Tuning a nanobody against a PIN domain protein

The surface this nanobody covers is mostly helical, with a patch of leucines, several charged and polar side chains, and a short charged loop. It belongs to the target, a putative nucleic acid-binding protein containing a PIN domain.

Target sequence: MRVLLDTNVVLDLLLDREPFSELAQAIFLTVESKQIQGFLCPTTLTTLYYLLSKHLNKKQCNQTMENLLALFEISTLTKSVLIDSVRSVGSDFEDSVIYTSAKHTKIDVIVTRDKTGFKNSAIKVMSPQDFLIFMDAN

Starting nanobody: QLQLVESGGGLVQAGGSMRLSCAASGSISNSFMGWHRQAPGKQRELVAAITSFILAYDDSVKGRFTISRDNTKNTVYLQMNSLKVEDTAVYYCARLGVDPDGIDYWGQGTQVTVSS

Structure prediction before any mutation:
Amino acid sequence: MRVLLDTNVVLDLLLDREPFSELAQAIFLTVESKQIQGFLCPTTLTTLYYLLSKHLNKKQCNQTMENLLALFEISTLTKSVLIDSVRSVGSDFEDSVIYTSAKHTKIDVIVTRDKTGFKNSAIKVMSPQDFLIFMDAN
Amino acid sequence: QLQLVESGGGLVQAGGSMRLSCAASGSISNSFMGWHRQAPGKQRELVAAITSFILAYDDSVKGRFTISRDNTKNTVYLQMNSLKVEDTAVYYCARLGVDPDGIDYWGQGTQVTVSS
Repeated sequence: MRVLLDTNVVLDLLLDREPFSELAQAIFLTVESKQIQGFLCPTTLTTLYYLLSKHLNKKQCNQTMENLLALFEISTLTKSVLIDSVRSVGSDFEDSVIYTSAKHTKIDVIVTRDKTGFKNSAIKVMSPQDFLIFMDAN
Repeated sequence: QLQLVESGGGLVQAGGSMRLSCAASGSISNSFMGWHRQAPGKQRELVAAITSFILAYDDSVKGRFTISRDNTKNTVYLQMNSLKVEDTAVYYCARLGVDPDGIDYWGQGTQVTVSS
């Protein structure tokens, strides 16, 4: 199963953001154990790097990125994806890019804390808690 | 408001060891925690930082210092081995803000003095 985590879910883990950090850790365990194939959008990595750089130096940020790249595959981000993102209905541009990148990567599930960014999704969208309940039932 | 209180500082000879503790008034089990230090006339600098995923050290302390936390005691530690005179500073415990507008929380600091 091909699962994309949005930026906030990854931040919850990396930076231990309450109350979501425990749920994010459980999802990362499903990626580490290869129960799912985990994906990140390239824009998620650039956002994470920017936020980490407030506290960490370049070497430390680079190491964190390498650790993420060892765990996750990267969703497709091309001119075609960006053109489709600009033309899509609904949410803000960042969410549209994540969604369209997921479509082009044949993602089965998007995991996000805020489903409103993906309201008209053809891809299944789950909260972290709903995703873990789904994984436990299957 | 979250309160952070450092302890364990003092005078130590070069080559010695020391453990700093940071007691938090609330849960830190899911927090981005760090130790910083400020030597006289210098800017405050990151020494070490910890989350569930991140373990980061300044190059000057890597291999000598170890950050850890005990979530059941709401306490963060800094184990300092092979201390050098240049490690002399006030050491601060921090809960680091994670959002662009996030606020960092700082302790009052504990003095570490390394004599030759």

Residues are numbered sequentially along each chain, without an antibody numbering scheme. Each mutant is built on the best design so far and compared with it. All structures and shifts in binding are computed predictions, and none has been checked by measurement.

Q: Does p.Asn30Ser reduce the binder's affinity for the target?

A: No, predicted affinity stays about the same. In CDR1, the binder's Asn30 hydrogen-bonds to target Glu18 and Ser21. Serine's hydroxyl preserves both bonds, which may be why the shorter side chain is tolerated. The starting design stays.

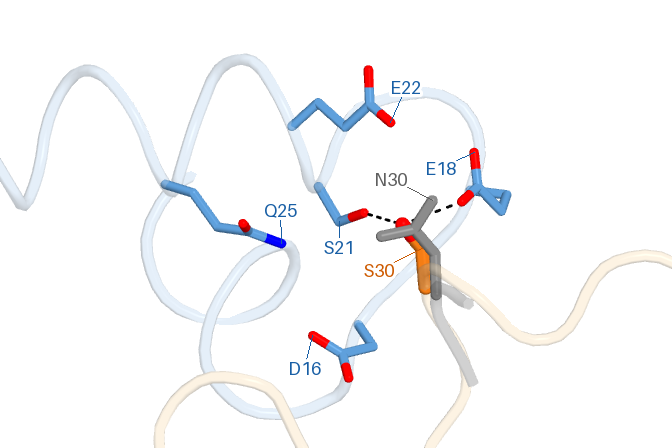
The p.Asn30Ser site, with the old side chain gray, the new one orange, and target residues including Asp16, Glu18 and Ser21 blue. Here and below, any dashes link polar atoms that lie close in one sampled model; a bond that most other predictions lack is treated as absent in the text.

Q: Where does p.Thr51Val belong: stronger binder, weaker binder or no change?

A: It is predicted to be a far weaker binder, and is dropped. The binder's Thr51, in CDR2, rests against target Leu14 and Leu15 and hydrogen-bonds to the Leu14 backbone. Valine is similar in size but lacks the hydroxyl, a plausible cause, though the mutant cannot be placed reliably enough to read its contacts.

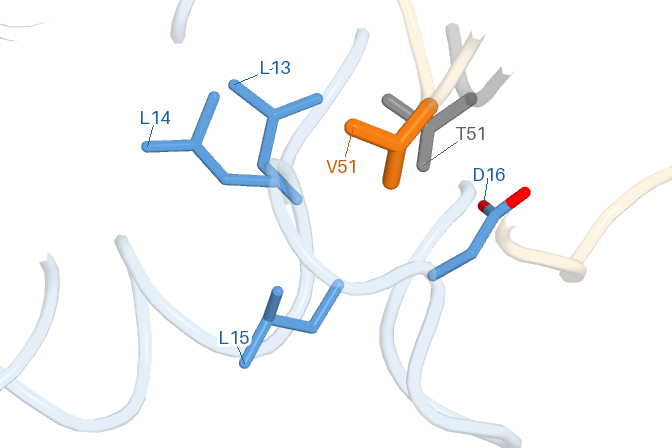
The p.Thr51Val site beside target Leu13, Leu14, Leu15 and Asp16.

Q: Before p.Ser29Asn goes on an order sheet, does it hurt binding?

A: No, it is essentially neutral in the prediction. The binder's Ser29, in CDR1, only grazes target Asp16 and Glu18, and asparagine finds no lasting partner, so little seems to be at stake. Serine stays.

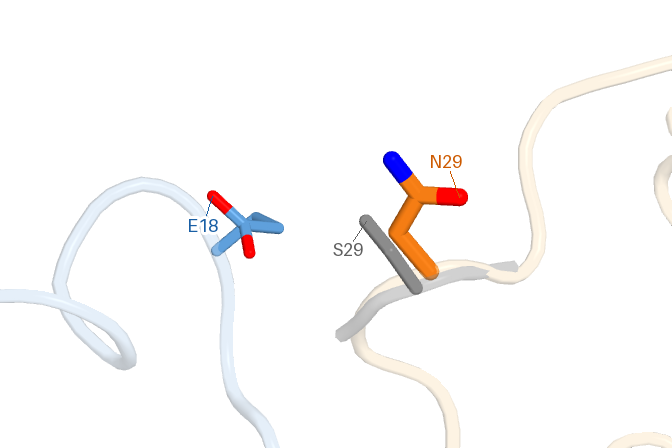
The p.Ser29Asn site with target Glu18.

Q: Does p.Leu96Ile strengthen binding?

A: No, modelled binding gets weaker, so leucine stays. Either side chain at this CDR3 position touches target His55, but with isoleucine the backbones of binder Gly97 and Asp99 lose their hydrogen bonds to target His55 and Lys54, respectively. Branching closer to the backbone may shift the loop.

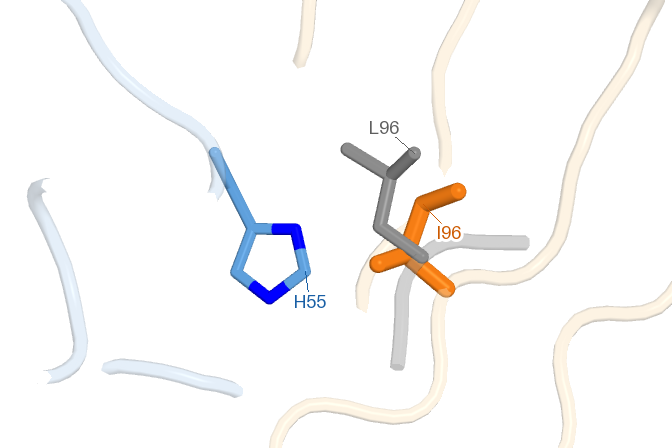
The p.Leu96Ile site with target His55.

Q: How does p.Phe53Met affect the thermodynamic favourability of binding?

A: Computed favourability goes down, and the change is discarded. The binder's Phe53, in CDR2, nestles among target Leu13, Leu14, Phe28, Thr64, Asn67, Leu68 and Leu71. Methionine reaches only Leu13, Leu14 and Phe28, suggesting that a slim, flexible chain fills this largely hydrophobic pocket less well than a ring.

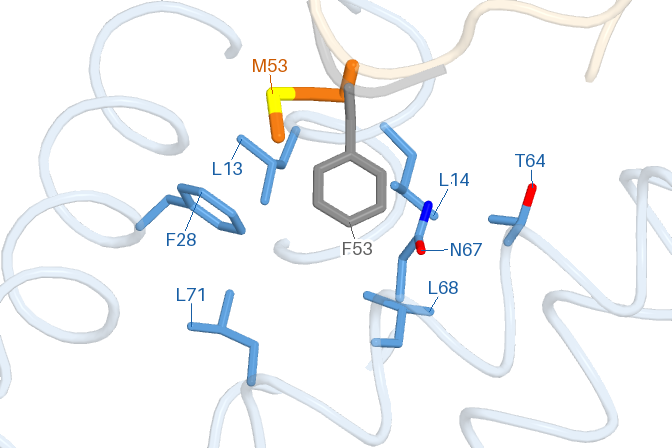
The p.Phe53Met site among target residues including Leu14, Phe28, Leu68 and Leu71.

Q: Does p.Gly97Ser lower affinity for the target?

A: No, it raises predicted affinity, and this becomes the best design so far. The binder's Gly97 backbone hydrogen-bonds to target His55, while serine's bonds to Lys54 as well. Nearby, binder Val98 takes over from Pro100 against target Leu51, and binder Asp99 loses its bond to Lys54. Since the new bond comes from the backbone, serine may work by steadying the shape of CDR3.

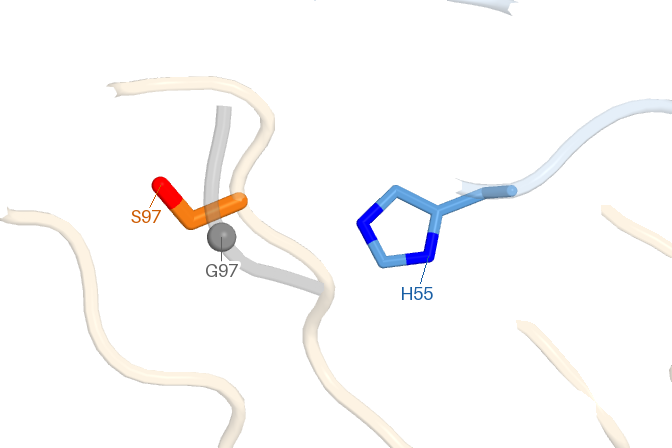
The p.Gly97Ser site with target His55.

Q: Is the p.Ala56Asn mutant a stronger binder, a weaker one or unchanged?

A: Weaker, by prediction, so alanine stays. Both residues at this CDR2 position lie against target Gln60. Binder Asp99 regains its bond to target Lys54, but binder Phe53 loses touch with target Leu71. The larger, polar side chain may nudge CDR2 out of position.

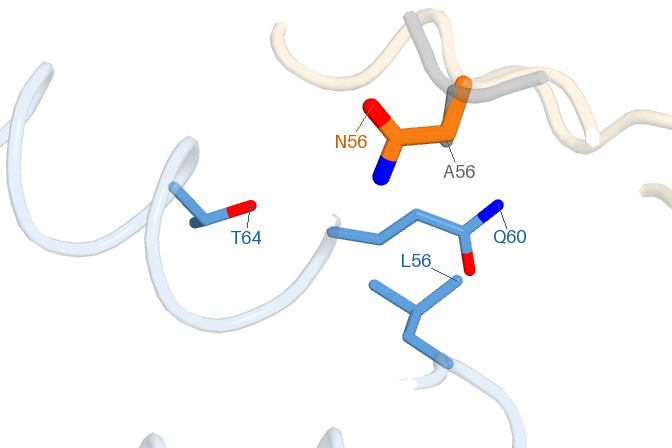
The p.Ala56Asn site near target Leu56, Gln60 and Thr64.

Q: Would ordering p.Leu96Ile, now alongside Ser97, cost any binding?

A: Yes, predicted binding suffers badly, and leucine is retained. Isoleucine still meets target His55, but the binder loses the bond from Ser97 to target Lys54 and the contact from Val98 to target Leu51. Both arrived with serine, so the loop's new arrangement appears to depend on leucine's shape.

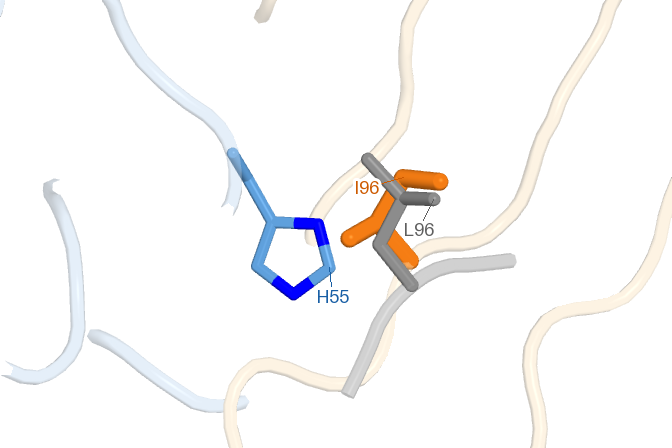
The p.Leu96Ile change beside target His55.

Q: Does p.Ser27Gly make binding tighter?

A: Yes, modelled binding strengthens, and the change joins Ser97 in the best design so far. Neither residue at this CDR1 position makes lasting contact with the target. Binder Asp99 recovers its backbone bond to target Lys54, but the contacts do not explain how glycine brings that about.

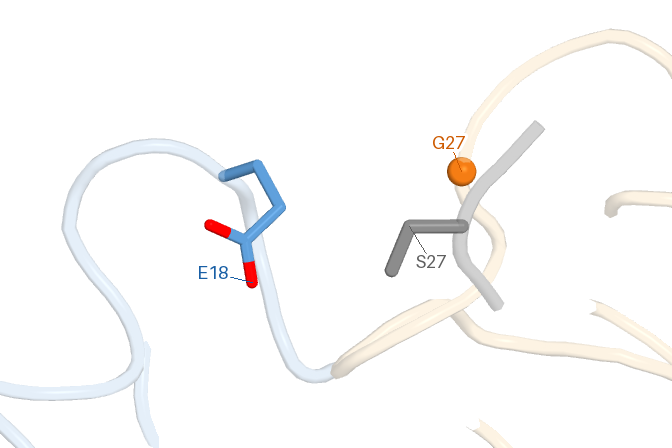
The p.Ser27Gly site with target Glu18.

Q: What does p.Thr51Gln do to the favourability of binding?

A: It goes down in the prediction, so threonine stays. Glutamine hydrogen-bonds to the backbone of target Leu13 instead of Leu14 and gives up contact with Leu15. Next door, binder Ser52 loses its bonds to target Asp16. The longer side chain seems to supply a polar group at the price of displacing its neighbour.

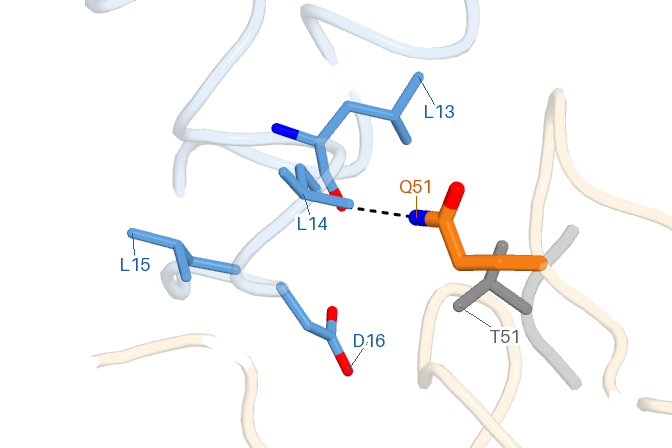
The p.Thr51Gln site beside target Leu13, Leu14, Leu15 and Asp16.

Q: Does p.Thr51Phe reduce affinity?

A: Yes, predicted affinity falls sharply, and the change is dropped. The ring reaches target Leu52, Leu56 and Thr64 but cannot hydrogen-bond to the Leu14 backbone, and binder Ser52 again loses its bonds to target Asp16. Together with valine and glutamine, this suggests the position needs both small size and a hydroxyl.

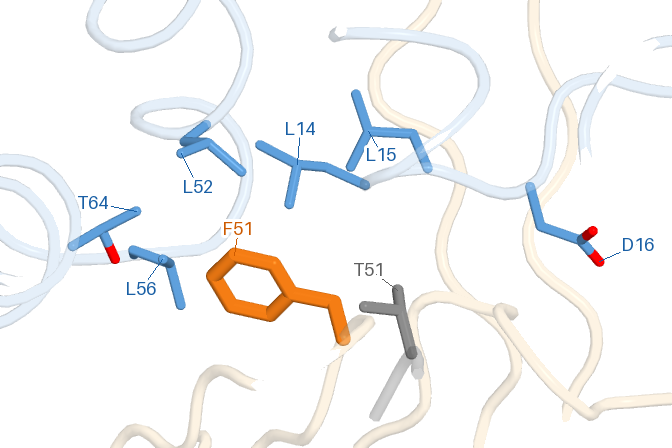
The p.Thr51Phe site among target residues including Leu14, Leu52, Leu56 and Thr64.

Q: Which bin takes p.Asn30Gly: stronger, weaker or no change?

A: Weaker, as computed, so asparagine stays. The binder's Asn30 touches and hydrogen-bonds to target Glu18. With glycine that bond goes, and binder Gly30 and Ser31 pair backbone to backbone with target Asp16 instead. Serine keeps the Glu18 bond and is tolerated, so a polar side chain probably matters here.

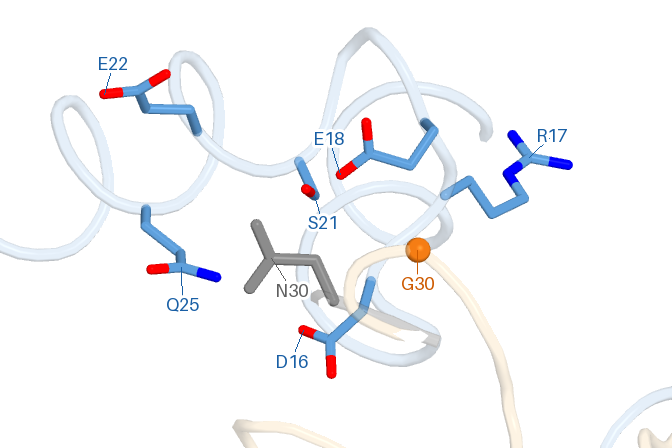
The p.Asn30Gly site near target residues including Asp16, Glu18 and Ser21.

Q: If p.Leu96Thr goes on the order sheet, does binding suffer?

A: Yes, it is predicted to suffer greatly, and the change is left out. Threonine hardly reaches target His55, and binder Ser97 and Asp99 lose their backbone bonds to target Lys54. Like isoleucine, threonine branches next to the backbone and may distort the loop, while also offering less hydrophobic surface.

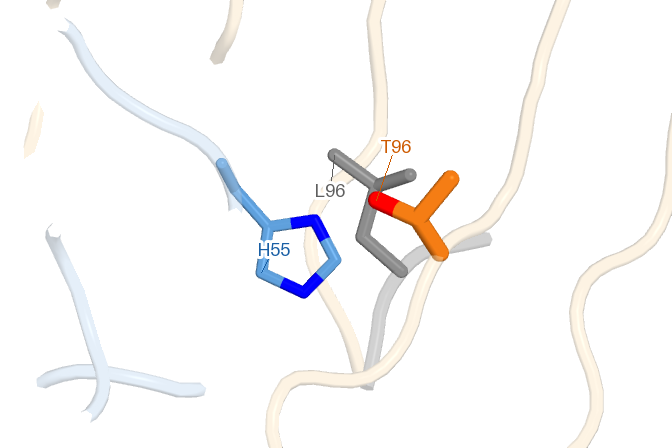
The p.Leu96Thr site with target His55.

Q: Does p.Val98Tyr strengthen the binder's hold on the target?

A: No, modelled binding gets much weaker, so valine stays. Both side chains at this CDR3 position sit against target Leu15 and Leu51, and the contacts do not explain the loss. Tyrosine may simply be too bulky or polar for the spot.

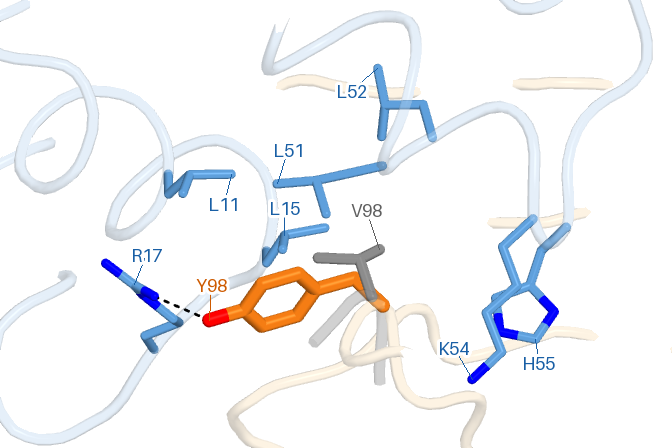
The p.Val98Tyr site among target residues including Leu15, Leu51 and His55.

Q: How does the favourability of binding respond to p.Ser31Pro?

A: It is predicted to be largely unaffected. The binder's Ser31, in CDR1, only brushes target Leu15 and Asp16. Proline settles against Asp16, and binder Asp104 gains a hydrogen bond to target His55, with no clear net benefit. Serine stays.

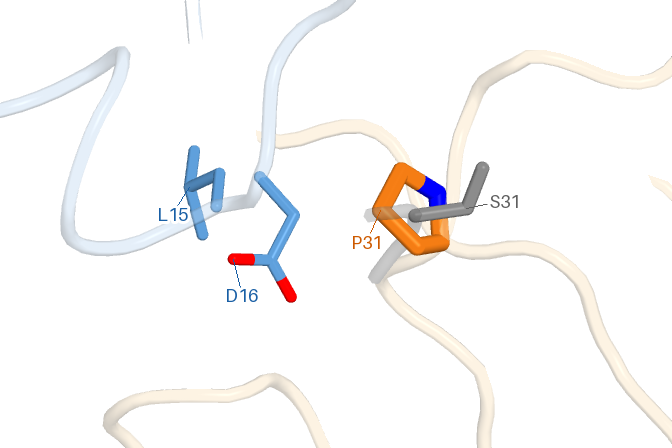
The p.Ser31Pro site beside target Leu15 and Asp16.

Q: Does the reversion p.Ser97Gly reduce affinity?

A: Yes, it reduces predicted affinity, so serine is kept. Glycine retains the backbone bond to target His55 but loses the one to Lys54, and binder Pro100 replaces Val98 against target Leu51. Serine thus appears to help with Gly27 present too.

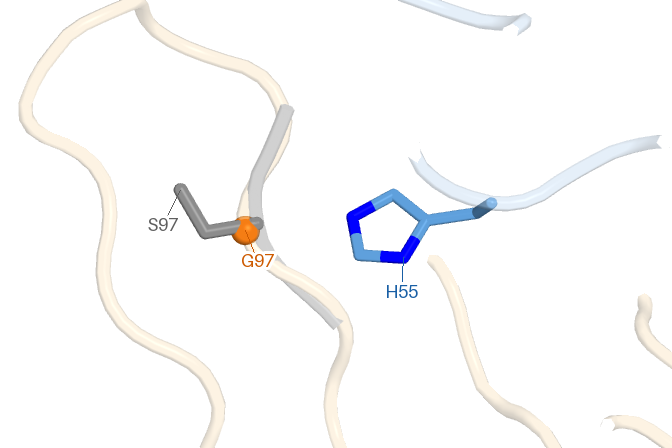
The p.Ser97Gly site with target His55.

The best design overall is p.Ser27Gly + p.Gly97Ser. It is predicted to bind far better than the start, and its interface is modelled with confidence.

Final nanobody: QLQLVESGGGLVQAGGSMRLSCAASGGISNSFMGWHRQAPGKQRELVAAITSFILAYDDSVKGRFTISRDNTKNTVYLQMNSLKVEDTAVYYCARLSVDPDGIDYWGQGTQVTVSS

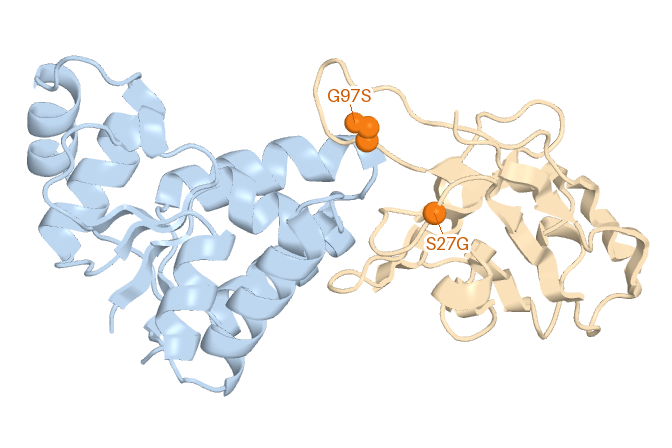
The final complex, with the target pale blue, the binder pale orange and p.Ser27Gly + p.Gly97Ser marked by orange spheres.

The predictions favour a binder that grips this target through CDR2 and CDR3. In CDR2, that means a small hydroxyl-bearing Thr51 for the target's Leu14 backbone, Ser52 bonded to target Asp16, an aromatic Phe53 in the hydrophobic pocket and a small Ala56. In CDR3, it means Leu96 against target His55, Ser97 with its backbone bonded to target Lys54 and His55, and a compact, hydrophobic Val98.

In CDR1, they favour glycine at 27 and a side chain at 30 that can hydrogen-bond to target Glu18, while 29 and 31 tolerate the changes tried. Salt bridges from binder Asp59, Arg69 and Asp99 to target Lys59, Asp16 and Arg17, respectively, round out the interface, though no mutant tests them. The predictions argue against added bulk at binder positions 51, 56 and 98, branching next to the backbone at 96, and losing the hydroxyl at 51 or the ring at 53.